User: The target is a PEP-CTERM sorting domain-containing protein from Cyanobacteriota.

Target sequence: MKLTTSLGLGSLAATTTLLLVGMPAYSASLSLVPSGTQLDSDAIFDRSTNIGDVIDFTFRLNTDGLTANLTNLVFSVARDPAELPLIGLDNSSSQAVFPNLNIFTIDLSNPRSEVRGATLSGSGVAPNTTIDLFTTSYRVGSALSDDGLSDLRIIEILTATDANGNDVRSAFQVDNSGVDVQQPIPEPSLVMGLSVLGIGLLVNKGKKKNSQIV

Starting minibinder: NKIEEIREIMEILYNLAKALEDILENFSLSNEVRQRIFSMKLEAIIAIDALILEEIEEKRREAQ

The predicted pose of the binder on its target:
Amino acid sequence: MKLTTSLGLGSLAATTTLLLVGMPAYSASLSLVPSGTQLDSDAIFDRSTNIGDVIDFTFRLNTDGLTANLTNLVFSVARDPAELPLIGLDNSSSQAVFPNLNIFTIDLSNPRSEVRGATLSGSGVAPNTTIDLFTTSYRVGSALSDDGLSDLRIIEILTATDANGNDVRSAFQVDNSGVDVQQPIPEPSLVMGLSVLGIGLLVNKGKKKNSQIV
Amino acid sequence: NKIEEIREIMEILYNLAKALEDILENFSLSNEVRQRIFSMKLEAIIAIDALILEEIEEKRREAQ
């Protein structure tokens, strides 16, 4: 016979109540949308591509739950330019509301870390609107696959100001799951051959008679 | 030499991109002029990324 008032039933009801009270009715969002690819529930999106392929990613803004136009937006992006070199950008879908766009402020002192991704301002995006801010195009670089970090990821919103001058950053959920681009694994004999030759040549530079040919 | 030249060009382009960014951030511009300045910065960034690839290729050639 079970007389236990399940703590789970009380916890579920209390948890649901706390979540509803602790969150806005709807959240604005900023996300990265790959072309023709569906993000899954894993933390990092993986994509298998070949060196030299062109891939596109769209930065998508949703203003659900805002009460005035979003007129200023600054967010940070992690991008590895050696793995995902930029070759193009299209901001035509947002230019009317964000004519002031500045992208990818570079800090060459730390080229493999966070960079300022974008600064956007203008008359702004009306509440309850979905808009594509810009699409970036990349050519997959030859320096793929080293430490498993995301090659492209939205980090955080640094500034979000509405037309009344209010800071609305807390209204946003940022999808920072990111993209980690990988190429298909080559056949082992080819990779082994190239690596062995590369090491042999480097060693040979330092000592003329002491090199091992591989 | 070749790699040193590539890095010197990248530093010049980075300083150009920073100067164009300063214009975009600190001055009121017409939409047309602003778009032209933004396009110049974008091309500088694209060129820097292309030079990163050239540096990688040059290092590979020197290793052969």

Reply: None of these binders has been made or tested, so structures and outcomes alike are predictions.

User: Say we put tyrosine in place of the binder's Phe38. Gain, loss, or no real change in binding?

Reply: A large predicted loss. Phe38, on helix 2, rests against the target's Leu89, Leu101 and Ile103, and the tyrosine variant has no reliable pose. This greasy patch probably gives the added hydroxyl no partner. The starting design remains the running best.

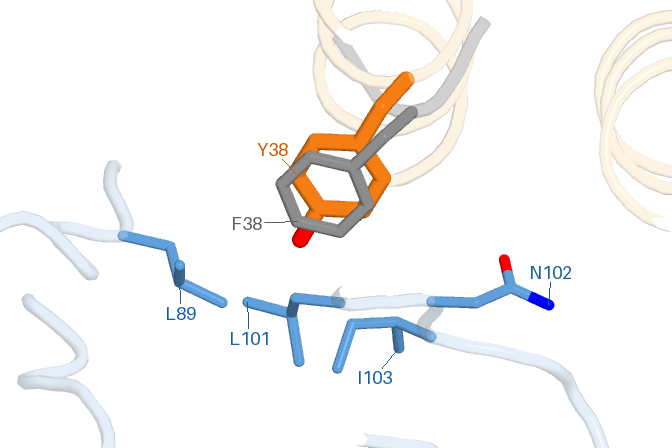
Tyrosine (orange) in place of Phe38 (gray), with target residues Leu89, Leu101, Asn102 and Ile103 in blue. Only one of the repeated predictions is pictured each time, with dashes for its possible hydrogen bonds; a bond that most other predictions lack is treated as absent in the text.

User: Is histidine in place of Gln64 expected to increase affinity?

Reply: No; no real change is expected, so glutamine stays. Neither residue holds a contact from the binder's tail. The pose shifts, bringing binder Tyr14, Glu21 and Ile56 against target Thr105, Phe104 and Ala82 respectively, without evident benefit.

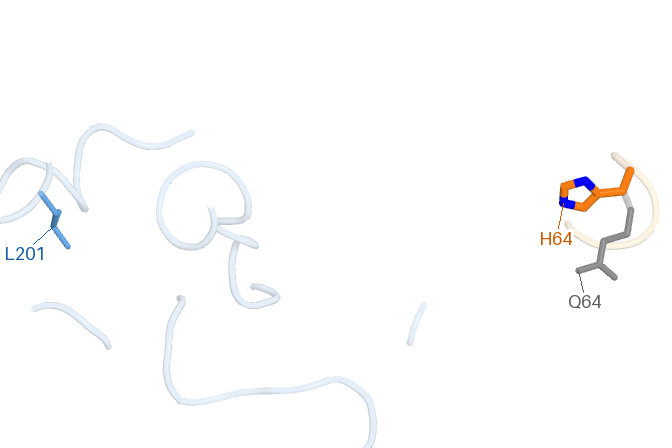
Histidine in place of Gln64, with target Leu201.

User: Do serine in place of Arg34 and glutamate in place of Gln35 help or hurt?

Reply: They are predicted to hurt, and are dropped. On helix 2, Arg34 lies against target Pro99 and hydrogen-bonds to its backbone and to Asn100, while Gln35 only grazes target Asn91 and Gln95. The variant cannot be placed confidently. Serine may be too short to reach that loop, but either mutation could be responsible.

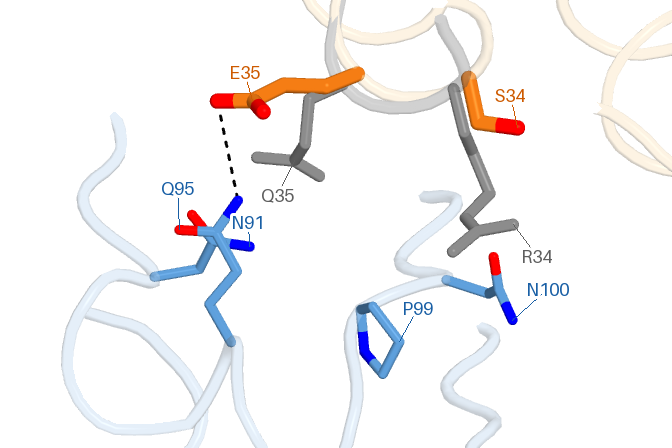
Serine and glutamate in place of Arg34 and Gln35, with target Asn91, Gln95, Pro99 and Asn100.

User: What is the net effect of arginine in place of Ile46?

Reply: A large net loss in predicted binding. Ile46, midway along helix 2, nestles against target Leu86 and Ile87; with arginine, no convincing complex emerges. A long, charged side chain probably suits these nonpolar neighbours poorly. Isoleucine stays.

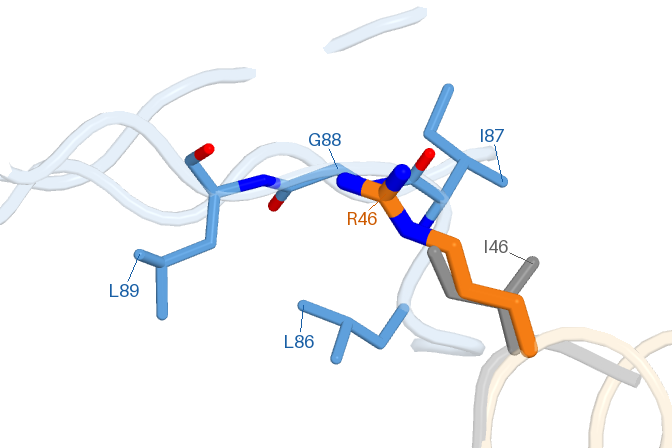
Arginine in place of Ile46, overlaid on the earlier pose, with target Leu86, Ile87, Gly88 and Leu89.

User: Say we introduce glycine in place of Glu25 and lysine in place of Leu53. Gain, loss, or no real change?

Reply: A large computed loss, so neither is kept. Glu25, on helix 1, just brushes target Asn102, and Leu53, on helix 2, leans on target Pro85. The variant's placement is uncertain. Glycine may loosen the helix, or lysine's charge may be unwelcome beside the proline; this trial cannot separate the two.

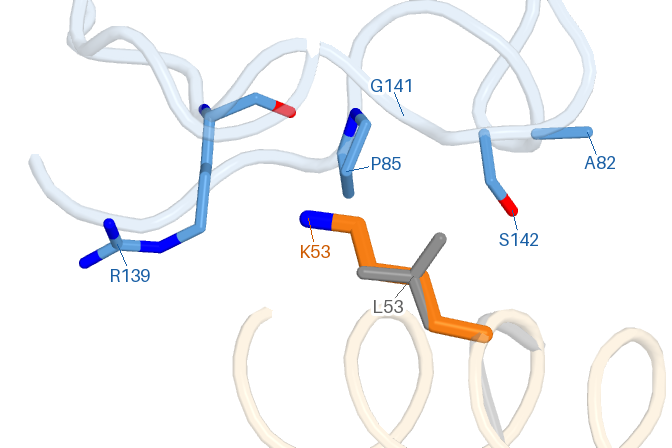
Lysine in place of Leu53, overlaid on the earlier pose, with target Ala82, Pro85, Arg139 and Ser142.

User: Is methionine in place of Asp49 expected to increase affinity?

Reply: No; a large decrease is expected. Asp49, on helix 2, forms a salt bridge with target Arg79, touches Pro85 and hydrogen-bonds to the backbone of Leu86. Methionine lacks the charge and is a poor hydrogen-bond partner, which may explain why the variant has no dependable pose.

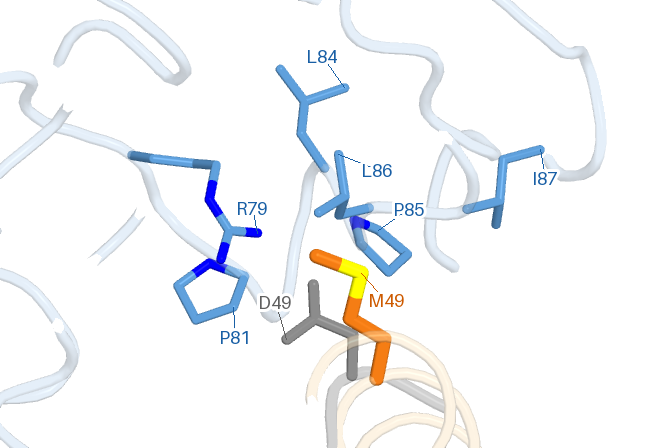
Methionine in place of Asp49, overlaid on the earlier pose, with target Arg79, Pro85 and Leu86.

User: Does phenylalanine in place of Asp49 help or hurt?

Reply: It hurts badly in the prediction, again leaving the complex unresolved. The ring can replace neither the salt bridge nor the backbone hydrogen bond, and its bulk may crowd the site. Aspartate stays.

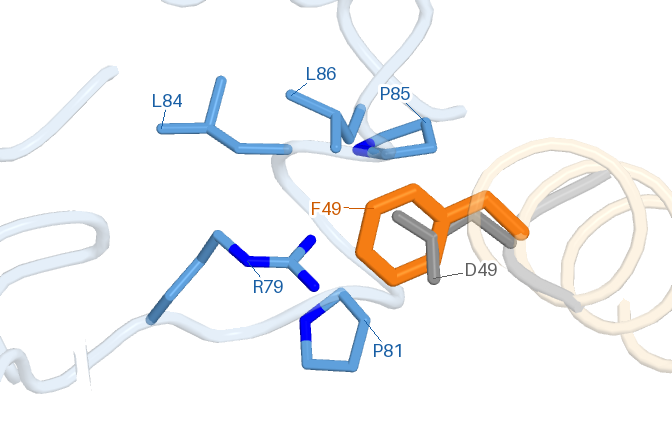
Phenylalanine in place of Asp49, overlaid on the earlier pose, with target Arg79, Pro81, Pro85 and Leu86.

User: What is the net effect of proline in place of Ile46?

Reply: A large net loss in modelled binding, so it is dropped. The fit against target Leu86 and Ile87 gives way to an uncertain pose. Besides removing isoleucine's branched surface, proline cannot donate a backbone hydrogen bond and may kink helix 2.

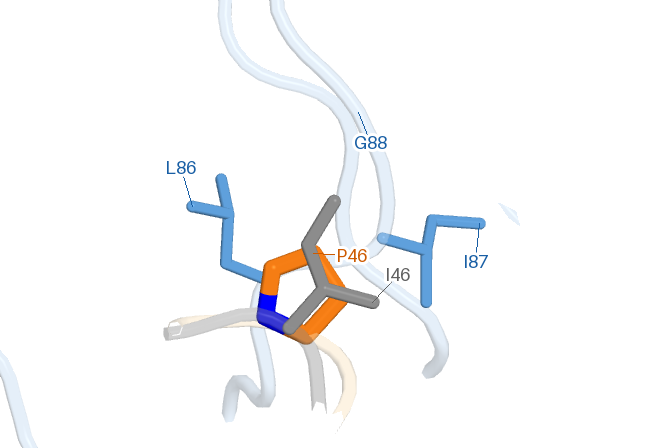
Proline in place of Ile46, overlaid on the earlier pose, with target Leu86, Ile87 and Gly88.

User: Say we use glutamine in place of Ile46. Gain, loss, or no real change?

Reply: A large predicted loss, with no trustworthy pose. Glutamine is neutral and comfortable in helices, so charge and kinking cannot explain every result here. All three replacements probably sacrifice isoleucine's hydrophobic fit against target Leu86 and Ile87. The running best is still the starting design.

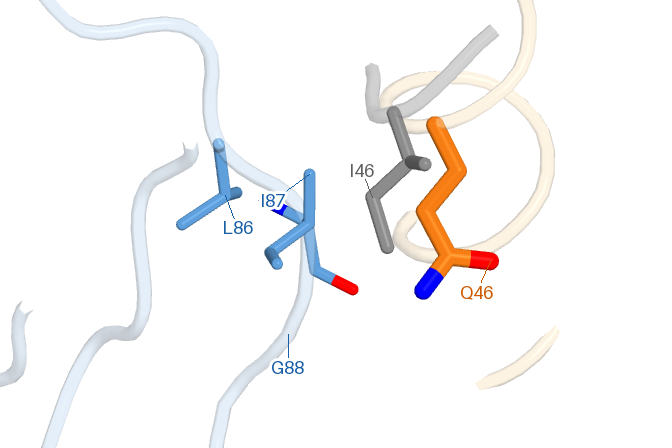
Glutamine in place of Ile46, overlaid on the earlier pose, with target Leu86, Ile87 and Gly88.

User: Is lysine in place of Arg60 expected to increase affinity?

Reply: Yes, an increase is expected, and Lys60 joins the running best. Neither side chain, late in helix 2, keeps hold of the target. Elsewhere, binder Arg7 gains a hydrogen bond to the backbone of target Leu108, and binder Tyr14 settles against target Thr105. The contacts do not explain how the mutation brings this about.

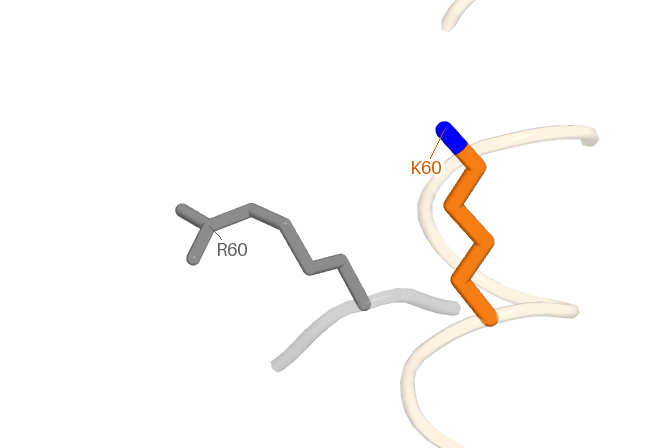
Lysine in place of Arg60, with no target residue close enough to draw.

User: Do valine in place of Ile37 and leucine in place of Lys41 help or hurt?

Reply: They are predicted to hurt greatly, and neither is kept. On helix 2, Ile37 has no lasting target contact, whereas Lys41 hydrogen-bonds to target Asn102 and the backbone of Ile103. The variant finds no clear placement. Leucine cannot make those bonds, though valine might also unsettle the helix.

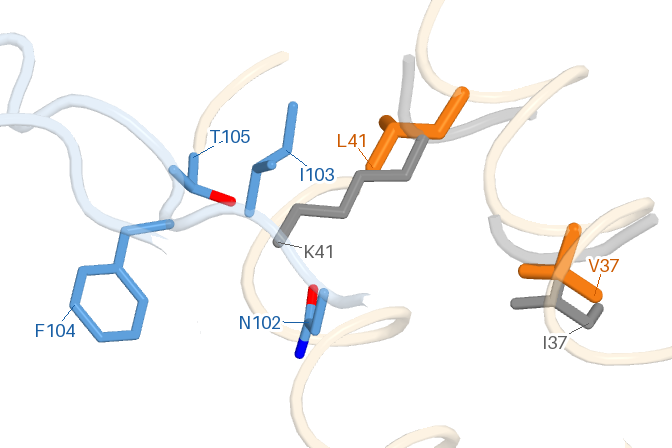
Valine and leucine in place of Ile37 and Lys41, overlaid on the earlier pose, with target Asn102 through Thr105.

User: What is the net effect of arginine in place of Lys41 with alanine in place of Leu42?

Reply: A net loss in predicted binding, so both are dropped. Arginine preserves lysine's hydrogen bonds, and alanine still meets target Leu89, presumably covering less of it than leucine does. The pose also moves: binder Tyr14 leaves target Thr105, binder Arg34 trades target Asn100 for Pro99, and binder Glu21 picks up target Asn102. Neither mutation can be blamed alone.

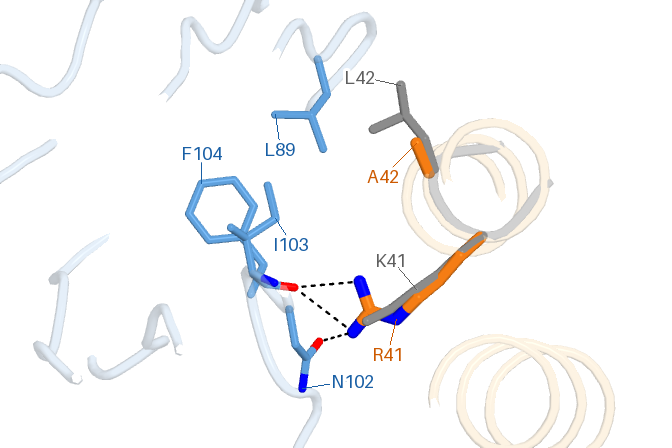
Arginine and alanine in place of Lys41 and Leu42, the old binder overlaid on the new pose, with target Leu89, Asn102 and Ile103.

User: Say we combine glutamate in place of Lys18 with tyrosine in place of Phe38. Gain, loss, or no real change?

Reply: A large computed loss, leaving the running best unchanged. Lys18, on helix 1, lies against target Thr105, and Phe38 covers its hydrophobic patch; the variant has no credible pose. The first trial suggests that tyrosine could account for this, so the charge reversal's effect is unknown.

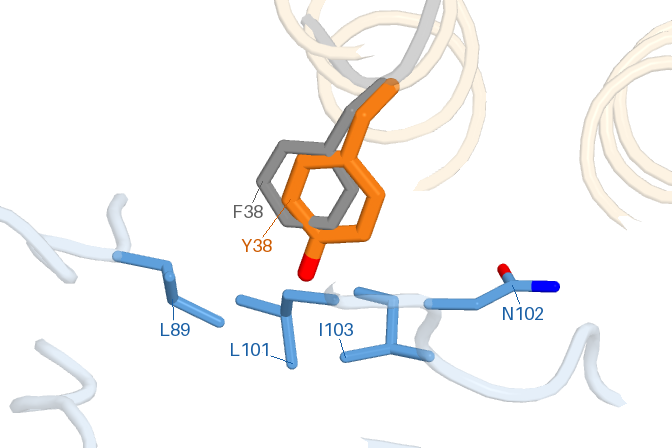
Tyrosine in place of Phe38, overlaid on the earlier pose, with target Leu89, Leu101 and Ile103.

User: Is leucine in place of Lys41, on its own, expected to increase affinity?

Reply: No; a large decrease is expected, and lysine stays. The pose becomes uncertain even with binder Ile37 intact, so leucine alone suffices. The likely cause is the missing hydrogen-bond donor for target Asn102 and the Ile103 backbone.

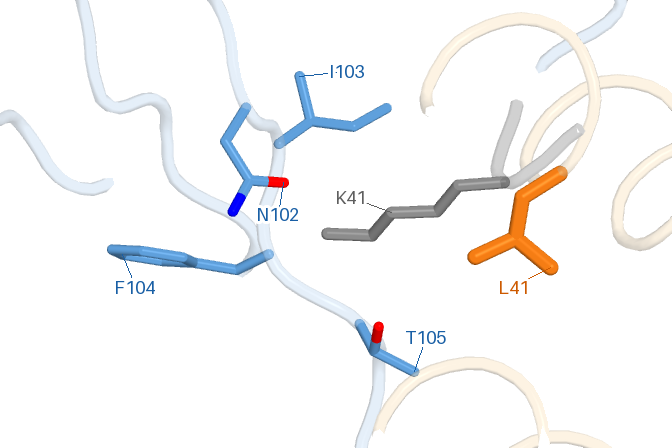
Leucine in place of Lys41, overlaid on the earlier pose, with target Asn102 through Thr105.

User: Do tyrosine in place of Arg34 and glutamine in place of Leu53 help or hurt?

Reply: They are predicted to help, and both enter the running best. Arg34 touches and hydrogen-bonds to target Asn100; tyrosine lies across Asn100 and Leu101 and bonds to the Leu101 backbone. Leu53 rests on target Ala82 and Pro85; glutamine keeps the Pro85 contact and hydrogen-bonds to the backbones of Pro81 and Ala82. Both seem to suit loops with accessible backbone groups, but the credit belongs to the pair.

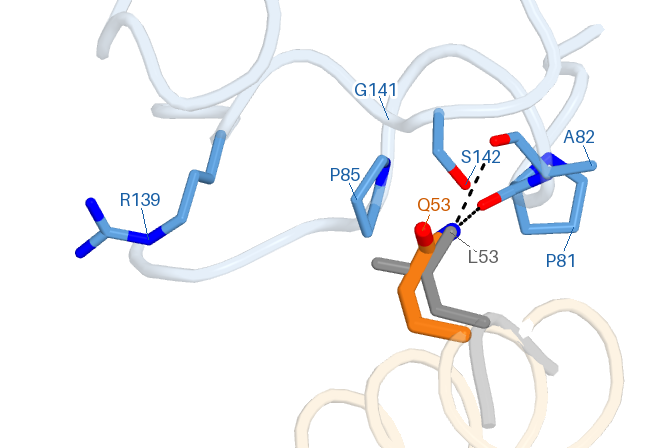
Glutamine in place of Leu53, with target Pro81, Ala82, Pro85 and Ser142.

User: What is the net effect of lysine in place of Ile9?

Reply: A net gain in predicted binding, and Lys9 is carried forward. Neither residue steadily engages the target from this helix 1 position. Elsewhere, binder Asn31 now meets target Pro99, and binder Lys41 adds a hydrogen bond to the backbone of target Phe104. The effect appears indirect, and its cause is unclear.

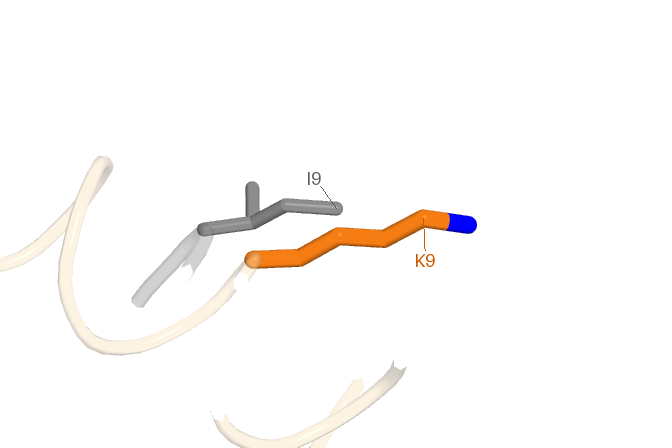
Lysine in place of Ile9, with no target residue near enough to show.

User: Say we put proline in place of Glu21. Gain, loss, or no real change?

Reply: A large predicted loss, so glutamate stays. Glu21 lies along target Thr105 and Ile106 and hydrogen-bonds to the Ile106 backbone. With proline there is no settled pose, plausibly because it removes that bond and distorts helix 1.

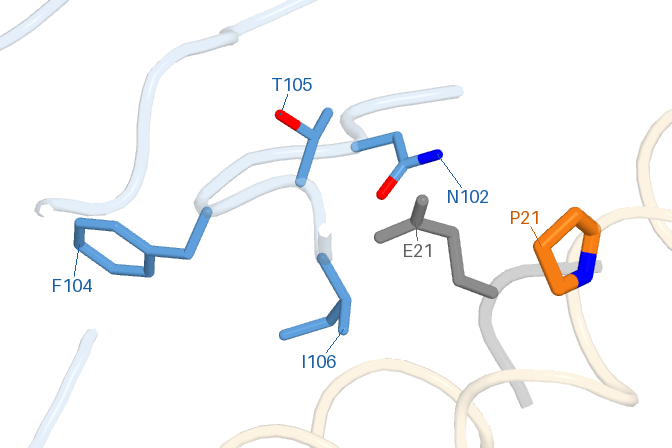
Proline in place of Glu21, overlaid on the earlier pose, with target Phe104, Thr105 and Ile106.

User: Is asparagine in place of Leu24 expected to increase affinity?

Reply: No; a large decrease is expected, and leucine stays. Leu24, on helix 1, only skims target Asn102, so its contacts hardly explain why the variant lacks a reliable pose. Leucine may help hold the two helices together, a job that polar asparagine would do poorly.

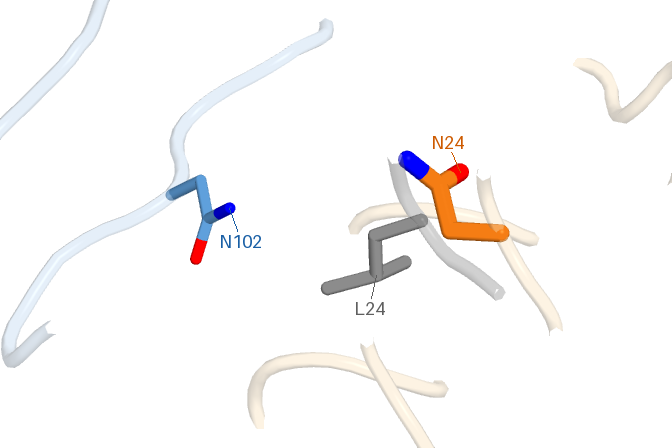
Asparagine in place of Leu24, overlaid on the earlier pose, with target Asn102.

User: Which design is best overall?

Reply: The one with lysine in place of Ile9, tyrosine in place of Arg34, glutamine in place of Leu53 and lysine in place of Arg60. It is predicted to bind far better than the starting design.

Final sequence: NKIEEIREKMEILYNLAKALEDILENFSLSNEVYQRIFSMKLEAIIAIDALIQEEIEEKKREAQ

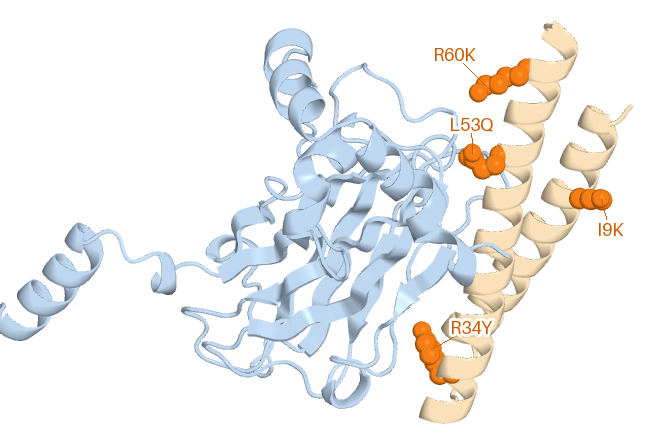
The final complex, with the target pale blue, the binder pale orange and the side chains that differ from the start as orange spheres.

User: What does this target want from a binder?

Reply: The predictions favor a helix 2 that mixes hydrophobic and polar anchors. Phenylalanine at 38 suits target Leu89, Leu101 and Ile103, isoleucine at 46 suits Leu86 and Ile87, and leucine at 42 may help cover Leu89. Position 41 favors a hydrogen-bond donor such as lysine for target Asn102 and the adjoining backbone, and position 49 favors aspartate for target Arg79.

Binder Tyr34 and Gln53 are favored as a pair, each combining packing with hydrogen bonding to loop backbone. On helix 1, Glu21 reaches the backbone of target Ile106. Binder Lys9 and Lys60 are favored too, despite lacking steady target contacts.

The predictions argue against a hydroxyl on the ring at 38, polar or charged side chains at 46, nonpolar ones at 41 or 49, proline at 21 or 46, and asparagine at 24, where the fold itself may need a hydrophobic residue.